# Edits to a nanobody against the Streptomyces ParB N-terminal domain

The target was the ParB N-terminal domain-containing protein from Streptomyces, a short chain that may be one domain of a larger protein. The binder was a nanobody. Structures and binding outcomes alike were computed, not measured in any experiment. Residues are numbered sequentially along each chain, not by an antibody scheme.

Target sequence: MEHTLKIHPVADIFPMLTPDELLDLAESIKTEGQRKEIVLDTDGTILDGRNRLAACQIAGIEPRFTTYAAVTPHG

Starting design: QVQLQESGGGLVQPGGSLRLSCAASGSISIDSLMGWYRQTPGNQRELVATITNSGGTNYADSLKGRFTISRENAENTVYLQMNSLKPEDTAIYYCKYLNLYSRRALSFYWGQGTQVTVSS

A model of the two together, with the target as the first chain:
């Protein structure tokens, strides 16, 4: 079954790590824990932490999230 | 979009070996990662091993040395060689495909799982 998480363009501020760098990050999360939460907007789109999310998927670790309401165009 | 076909599970005695296979087909990304995870009842799936398209590997610490992940470059197929099997290796083993480089989405897929049972 496919699972898809959307990524906001603002995440482009930080480039995506190479696959080998993601493996290193995944190992760090396995041994040291996830230090910074992945940041979502109010609709669940990722604002920050796409590399940490990918690393959690590699490591088989449930990611930790926080919600940031920086944009409020909704009625 | 991506289909995963797993094979190679079964019943084996302690100390035995098995080789799992997972073939990926469909819309395969050039920057992808595949891997094996396992699950016992009442627990979350845990990492066994992953491999990138360039051959970089990552293993669960407790399994390194007994299990080896490899890939066949021409077929989008990964293998898990499991040696010196112990009863605690009994689990459902799942193949996972992770598309690392979709610019606006992160997508992943699970196989249906293959049962490995290590018992005398």
């Amino acid at each position: 079954m496919e699972h898809t998480l959307k990524i906001h363009p603002v995440a482009d501020i930080f480039p995506m790590l190479t696959p080998d760098e993601l493996l290193d990050l995944a190992e760090s999360i396995k041994t040291e824990g996830q230090r910074k939460e992945i940041v979502l907007d109010t609709d669940g789109t990722i604002l920050d932490g796409r590399n940490r999310l990918a690393a959690c998927q590699i490591a088989g670790i449930e990611p930790r999230f926080t919600t940031y309401a920086a944009v409020t165009p909704h009625g | 979009q991506v289909q995963l076909q797993e094979s190679g599970g079964g019943l084996v005695q302690p100390g035995g070996s098995l080789r799992l296979s997972c073939a990926a087909s469909g819309s395969i990304s050039i920057d992808s990662l595949m891997g094996w995870y396992r699950q016992t009842p009442g627990n979350q799936r845990e990492l066994v091993a992953t491999i990138t398209n360039s051959g970089g590997t990552n293993y669960a610490d407790s399994l390194k040395g007994r299990f080896t992940i490899s890939r066949e470059n021409a077929e989008n197929t990964v293998y898990l060689q499991m040696n010196s099997l112990k009863p605690e290796d009994t689990a459902i083993y799942y193949c996972k495909y992770l598309n690392l480089y979709s610019r606006r989405a992160l997508s992943f897929y699970w196989g249906q799982g293959t049962q490995v049972t290590v018992s005398s």

In the model, the starting design laid its third loop (CDR3) along the target's first strand. Binder residues Leu106, Phe108 and Trp110 made backbone hydrogen bonds with target Leu5, His3 and Met1. Nearby, binder Lys96 hydrogen-bonded to target Gln57, and binder Arg104 formed a salt bridge with target Asp12. The second loop (CDR2) sat over the target's helices, with Thr52 against Pro19 and Asn58 against Leu23.

## 1. Ser54 to Asp and Leu100 to Glu

Two edits were made together. Ser54, in CDR2, had no steady contact with the target. Leu100, in CDR3, lay only loosely near target Met16, Leu22 and Ala54. The pair was predicted to weaken binding, and the starting design stayed the best design so far. No reliable placement of the edited binder emerged, so new contacts could not be read. An acid at 100 probably suited those nonpolar neighbors poorly, but the two edits cannot be separated.

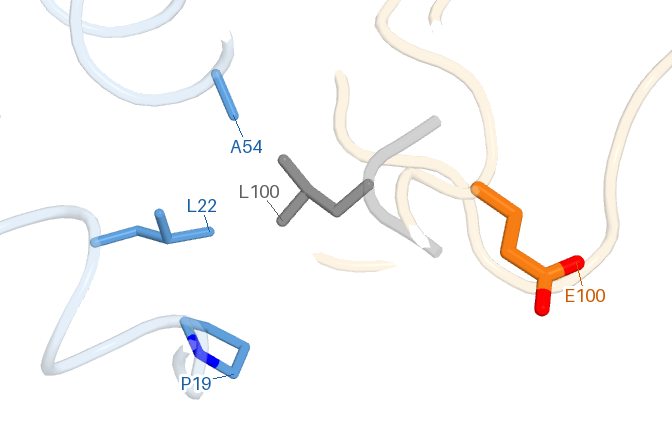
Close-up of the Leu100 to Glu edit, old side chain gray and new one orange, with target residues Pro19, Leu22 and Ala54 in blue. Here and below, any dashes link polar atoms that lie close in one sampled model; the description keeps to bonds found in a majority of the models.

## 2. Asn58 to Leu

Asn58, near the end of CDR2, packed on target Leu23. Changing it to Leu was predicted to strengthen binding by a large margin, and the edited binder became the best design so far. Leu58 packed on Ala26, Glu27 and the carbon chain of Lys30. Elsewhere, binder Leu33 gained Leu23 and Thr52 gained a hydrogen bond to Asp20, while Tyr101 lost Met16 and Pro19. The likely reason is that a nonpolar side chain suited this helix surface better than a polar one.

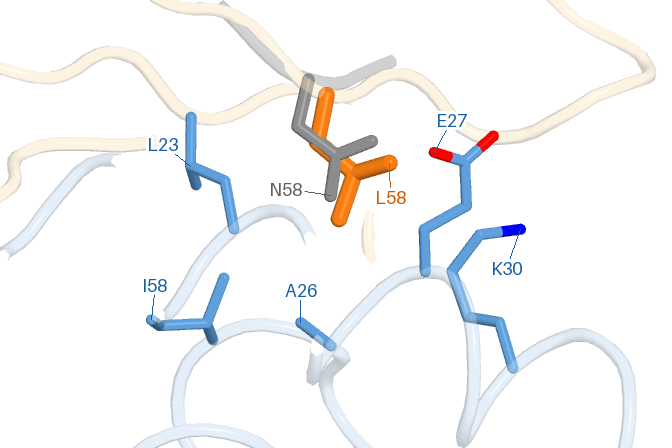
Close-up of the Asn58 to Leu edit, with target residues Leu23, Ala26, Glu27, Lys30 and Ile58.

## 3. Ala105 to Thr

Ala105, in CDR3, made only slight contact with target Thr4, Leu5 and Ile7. With Thr in its place, predicted binding was essentially unchanged, and the edit was not kept. Thr105 packed on Thr4, and binder Arg103 gained a salt bridge with Asp12. Neither contact brought a predicted benefit, and the model does not show why.

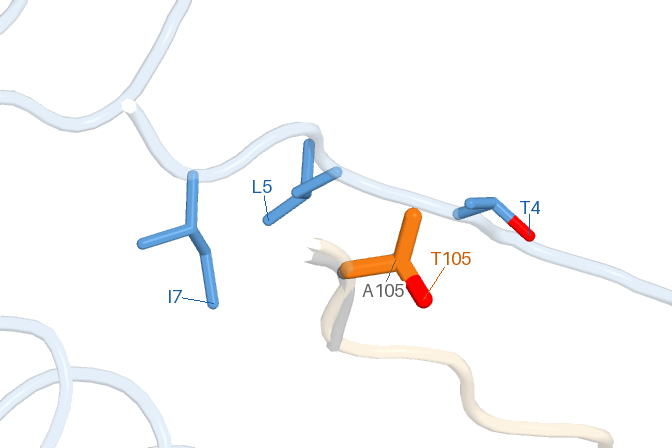
Close-up of the Ala105 to Thr edit, with target residues Thr4, Leu5 and Ile7.

## 4. Ser107 to Thr and Phe108 to Trp

These neighboring CDR3 residues both faced the target's first strand. Ser107 hydrogen-bonded to Thr4, while Phe108 packed on His3 and Gln57 and paired with His3 through the backbone. Together the edits were predicted to strengthen binding, and both were carried forward in the best design so far. Thr107 kept its hydrogen bond and added packing on Glu2; Trp108 kept its earlier contacts and added Leu5. Greater side-chain size at both positions probably helped, though their shares are unknown.

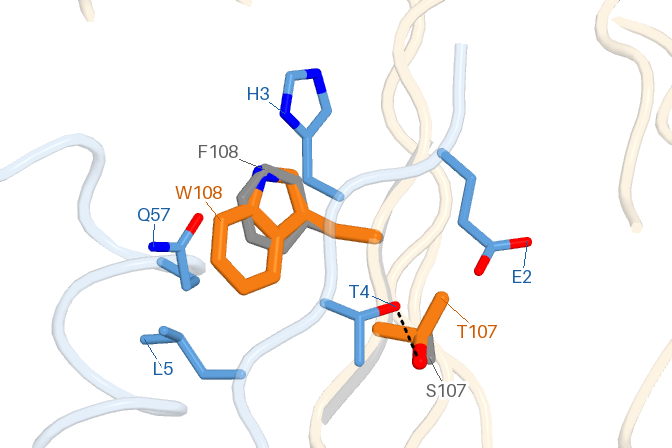
Close-up of the Ser107 to Thr and Phe108 to Trp edits, with target residues Glu2, His3, Thr4, Leu5 and Gln57.

## 5. Leu58 to Asn and Arg104 to Tyr

The first edit restored the original residue at 58, where Leu packed on Ala26, Glu27 and Lys30. The second replaced Arg104, which packed on Pro9, formed a salt bridge with Asp12 and paired with Ile7 through the backbone. Binding was predicted to weaken greatly, so the best design so far was unchanged. Asn58 made only loose contacts, and Tyr104 kept nothing but the backbone pairing. The earlier edit at 58 suggests that losing Leu explains part of the drop; the loss of positive charge near Asp12 may have added to it.

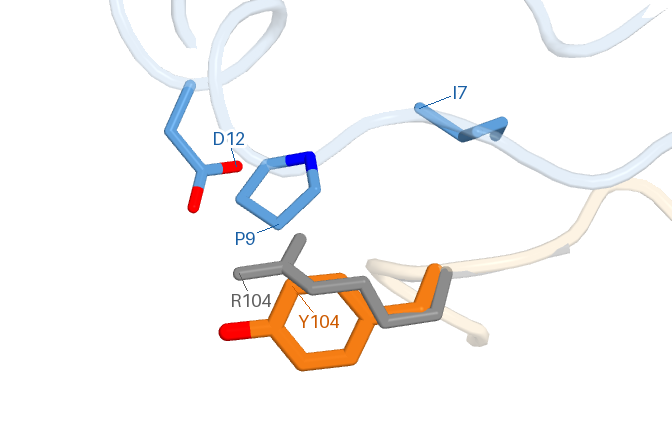
Close-up of the Arg104 to Tyr edit, with target residues Ile7, Pro9 and Asp12.

## 6. Trp108 to Ser

Trp108 packed on target His3, Leu5 and Gln57 while its backbone paired with His3. Replacing it with Ser was predicted to weaken binding, and Trp was retained. Ser108 kept the backbone pairing but lost all the packing, and binder Tyr109 lost its hydrogen bond to Glu2. The small side chain probably left this surface uncovered.

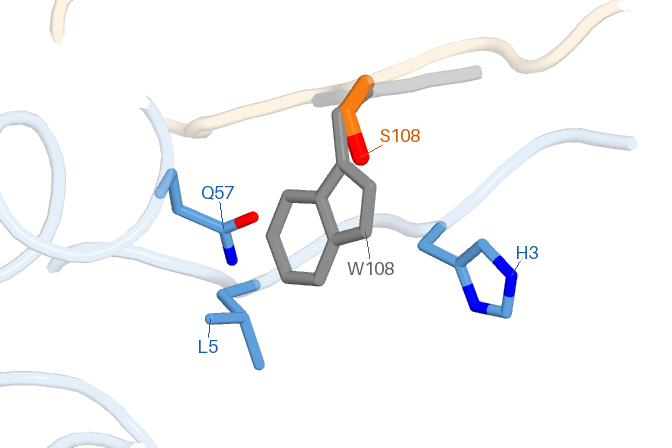
Close-up of the Trp108 to Ser edit, with target residues His3, Leu5 and Gln57.

## 7. Tyr59 to Phe and Leu100 to Ile

Tyr59, at the edge of CDR2, only grazed target Lys30. Leu100 by now packed on Pro19 and Leu22. The two edits together left predicted binding about where it was, and neither was adopted. Phe59 still grazed Lys30, and Ile100 kept its contacts while adding Met16. Leu and Ile are similar in size and equally nonpolar, which fits the flat result.

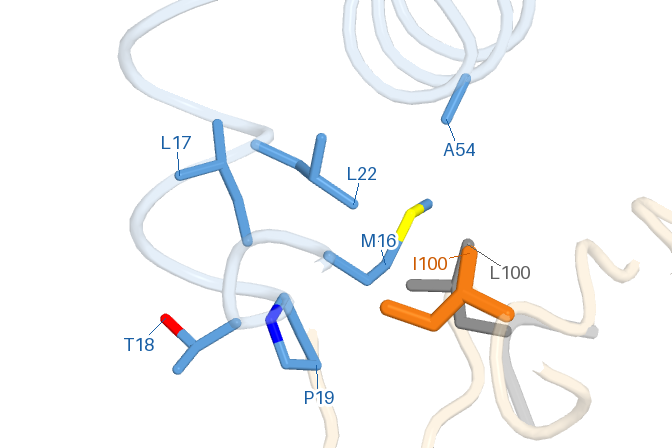
Close-up of the Leu100 to Ile edit, with target residues Met16, Leu17, Thr18, Pro19, Leu22 and Ala54.

## 8. Leu98 to Ile

Leu98, in CDR3, packed on target Gln57 and Ile58. Its change to Ile was predicted to make no real difference to binding, and the best design so far stood. Ile98 touched the same two residues, as expected for a side chain of like size and character. A salt bridge between binder Asp61 and target Lys30 disappeared without a visible predicted cost.

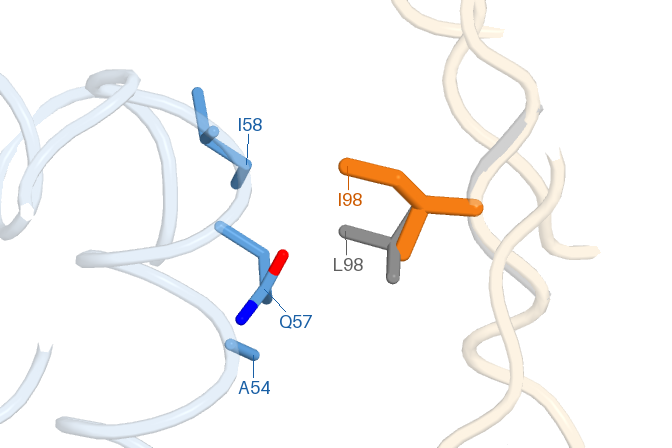
Close-up of the Leu98 to Ile edit, with target residues Ala54, Gln57 and Ile58.

## 9. Tyr109 to Ile

Tyr109, late in CDR3, packed on target Glu2 and hydrogen-bonded to it. Binding was predicted to hold steady with Ile there, and the edit was left out. Ile109 still packed on Glu2 but could not form the side-chain hydrogen bond, which therefore seems to have counted for little in the prediction.

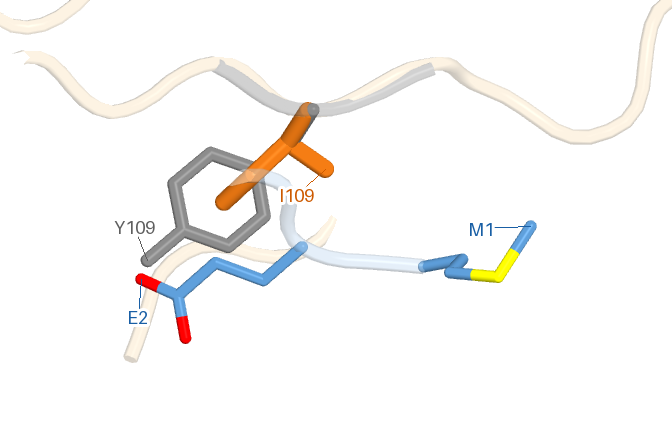
Close-up of the Tyr109 to Ile edit, with target residues Met1 and Glu2.

## 10. Ser32 to Asn and Leu98 to Ile

The Ile edit at 98 returned, now with a change at Ser32 in CDR1, a residue with no steady target contact. Leu98 again packed on Gln57 and Ile58. This pair was predicted to strengthen binding, and both edits entered the best design so far. Asn32 still lacked a steady contact, and Ile98 repeated the contacts of Leu. Nearby, binder Asp31 gained Pro19 and Arg103 gained Met16, while Thr52 lost packing on Asp20. Since Ile98 alone had changed little, Asn32 or the combination may be responsible, but the contacts do not settle it.

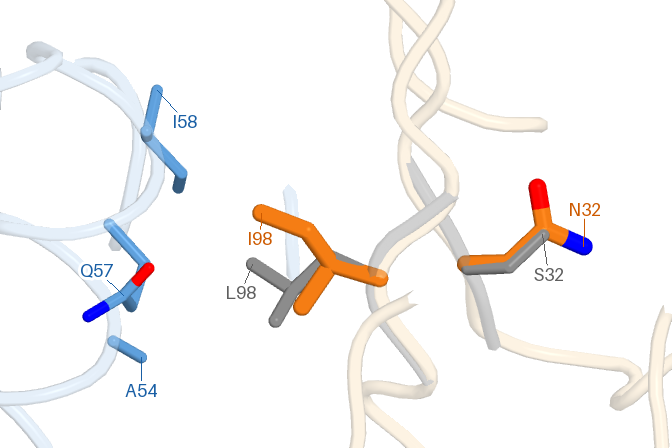
Close-up of the Leu98 to Ile and Ser32 to Asn edits, with target residues Ala54, Gln57 and Ile58.

## 11. Ala105 to Val and Trp108 to Ser

Ala105 touched the first strand only lightly, whereas Trp108 packed on His3, Leu5 and Gln57. Making both edits was predicted to weaken binding severely, and neither was kept. Val105 packed on Thr4 and Lys6, but Ser108 retained only its backbone pairing with His3. Loss of the large aromatic side chain is the likelier cause, given the earlier Ser edit; the effect of Val105 remains unresolved.

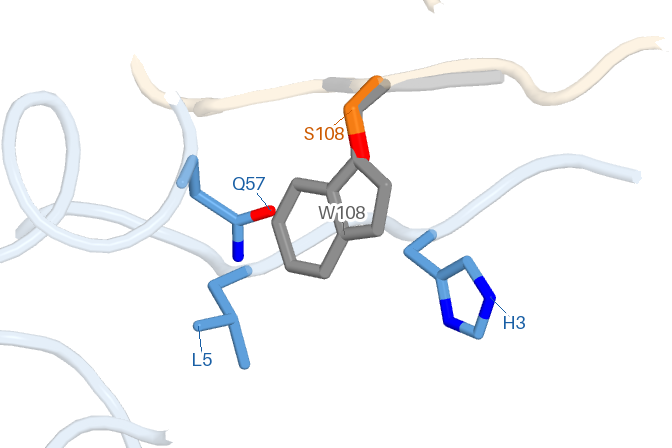
Close-up of the Trp108 to Ser edit, made here alongside Ala105 to Val, with target residues His3, Leu5 and Gln57.

## 12. Trp108 to His

Here the Trp that covered His3, Leu5 and Gln57 gave way to another ring, smaller and more polar. A large loss of binding was predicted, so Trp108 remained. His108 kept the backbone pairing and packed on His3, but no longer on Leu5 or Gln57. Aromaticity alone was apparently not enough; size and nonpolar character probably mattered too.

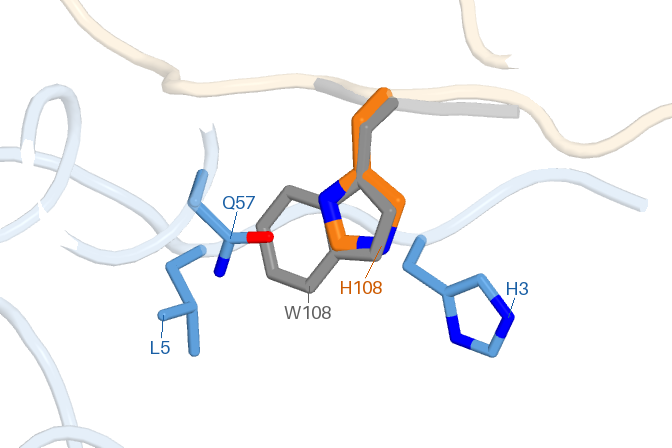
Close-up of the Trp108 to His edit, with target residues His3, Leu5 and Gln57.

## 13. Leu100 to Tyr

Leu100 packed on target Pro19 and Leu22. Its replacement by Tyr was predicted to weaken binding, and Leu was kept. Tyr100 packed on Met16, Leu22, Asn51 and Ala54 and hydrogen-bonded to Asn51, but lost Pro19. The longer contact list does not explain the decline; the added bulk may have been poorly accommodated.

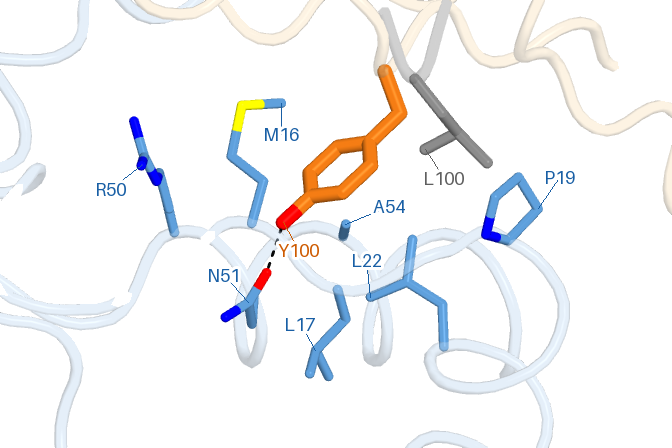
Close-up of the Leu100 to Tyr edit, with target residues Met16, Leu17, Pro19, Leu22, Arg50, Asn51 and Ala54.

## 14. Leu106 to Ile and Thr107 to Ser

Leu106 packed on target Leu53 and Ala54 and paired with Leu5 through the backbone. Thr107 packed on Glu2 and hydrogen-bonded to Thr4. The double edit was predicted to weaken binding, and the best design so far was retained. Ile106 kept the pairing but exchanged Ala54 for Ile7 and Arg50; Ser107 kept the hydrogen bond but lost Glu2. Binder Arg103 also lost Met16 and its backbone hydrogen bond to Arg50. The smaller Ser may have contributed, but the shares cannot be divided.

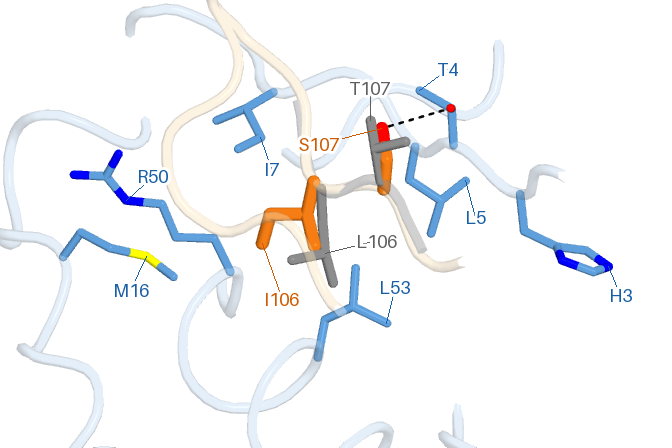
Close-up of the Leu106 to Ile and Thr107 to Ser edits, with target residues His3, Thr4, Leu5, Ile7, Met16, Arg50 and Leu53.

## 15. Asn53 to Tyr and Leu106 to Ile

Asn53, in CDR2, just reached target Pro19, and Leu106 again packed on Leu53 and Ala54. Weaker binding was predicted for this pair, and it was not carried forward. Tyr53 found no steady contact, while Ile106 shifted to Ile7, Arg50 and Leu53 as before. Binder Leu58 lost Lys30 and Leu33 lost Leu23. The altered branching at 106 may have disturbed the fit, but Tyr53 could also have contributed.

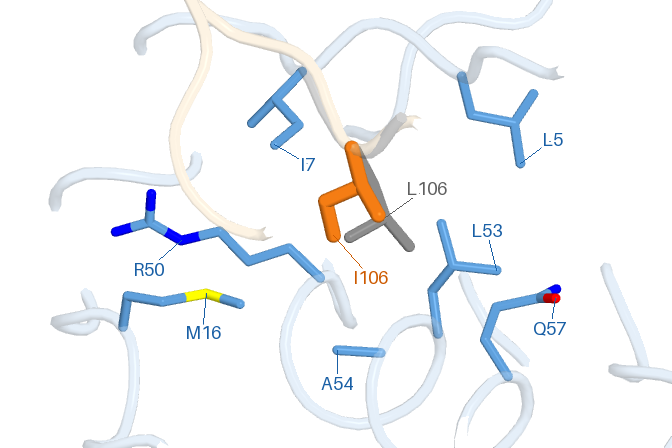
Close-up of the Leu106 to Ile edit, with target residues Leu5, Ile7, Met16, Arg50, Leu53, Ala54 and Gln57.

## 16. Lys96 to Leu and Trp108 to Val

Lys96, at the start of CDR3, hydrogen-bonded to both the side chain and the backbone of target Gln57. Trp108 packed on that same residue, along with His3 and Leu5. With both replaced, binding was predicted to weaken greatly, and the best design so far was kept. Leu96 made no steady contact, and Val108 kept only Gln57 and the backbone pairing. Leu cannot replace the side-chain hydrogen bonds of Lys, and Val is much smaller than Trp; either loss could have contributed.

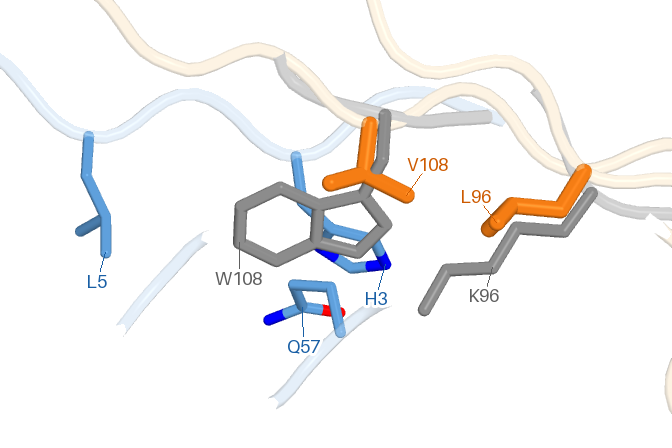
Close-up of the Trp108 to Val and Lys96 to Leu edits, with target residues His3, Leu5 and Gln57.

## 17. Leu106 to Phe and Tyr109 to Phe

Leu106 packed on Leu53 and Ala54, while Tyr109 packed on and hydrogen-bonded to Glu2. The two Phe edits were together predicted to weaken binding, and neither was adopted. Phe106 kept its old contacts and added Gln57; Phe109 kept its packing but lost the hydrogen bond. Binder Arg103 again lost Met16 and its backbone hydrogen bond to Arg50. Phe may be too bulky at 106, though the pairing leaves this uncertain.

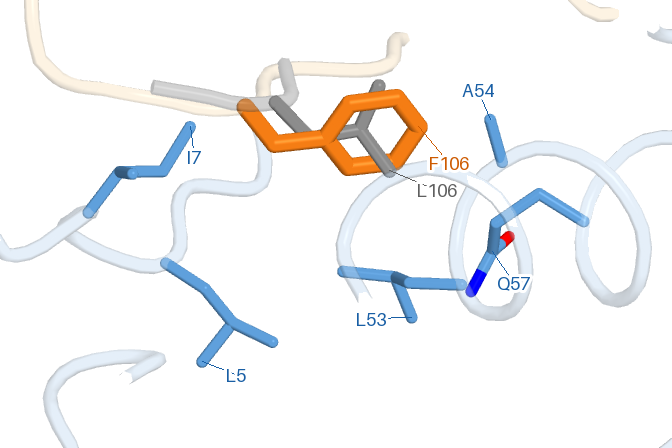
Close-up of the Leu106 to Phe edit, with target residues Leu5, Ile7, Leu53, Ala54 and Gln57.

## The best design overall

The best design overall was the one reached with Asn32 and Ile98, which also carried Leu58, Thr107 and Trp108. It was predicted to bind far more strongly than the starting design, and its modelled interface was confident.

Final design: QVQLQESGGGLVQPGGSLRLSCAASGSISIDNLMGWYRQTPGNQRELVATITNSGGTLYADSLKGRFTISRENAENTVYLQMNSLKPEDTAIYYCKYINLYSRRALTWYWGQGTQVTVSS

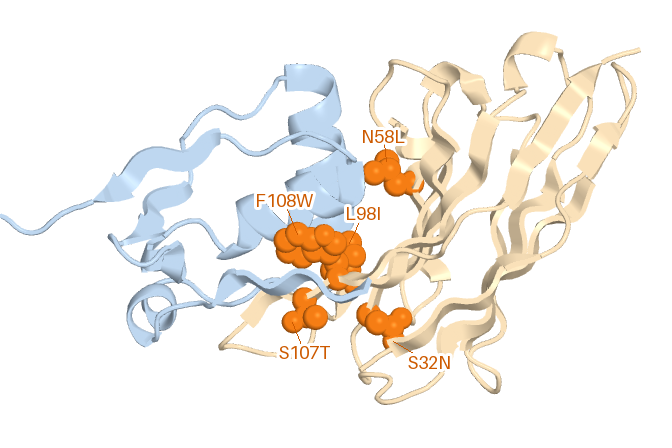
The whole final complex, with the target in pale blue, the binder in pale orange, and the side chains that differ from the start as orange spheres.

## What this target wants from a binder

The predictions favor a large, nonpolar aromatic side chain at binder position 108, over target His3, Leu5 and Gln57. Trp served best; Ser and His were each weaker alone, and Val was weaker alongside the loss of Lys96. At 58, they favor nonpolar Leu against Ala26, Glu27 and Lys30, and advise against polar Asn.

Position 100 favors a mid-sized nonpolar residue near Pro19 and Leu22. Leu and Ile looked equivalent, Tyr was weaker, and Glu is best avoided, though it was tried only with another edit. Position 98 accepted Leu or Ile against Gln57 and Ile58.

Leu106 is best kept beside Leu53 and Ala54, since every design with Ile or Phe there was predicted to be weaker, always with a second edit present. Thr107, Lys96 near Gln57 and Arg104 near Asp12 also merit keeping, with the same reservation. Positions 105 and 109 tolerated single changes, to Thr and Ile respectively, so they offer room for variation but little predicted gain. The apparent benefit of Asn32 remains unexplained.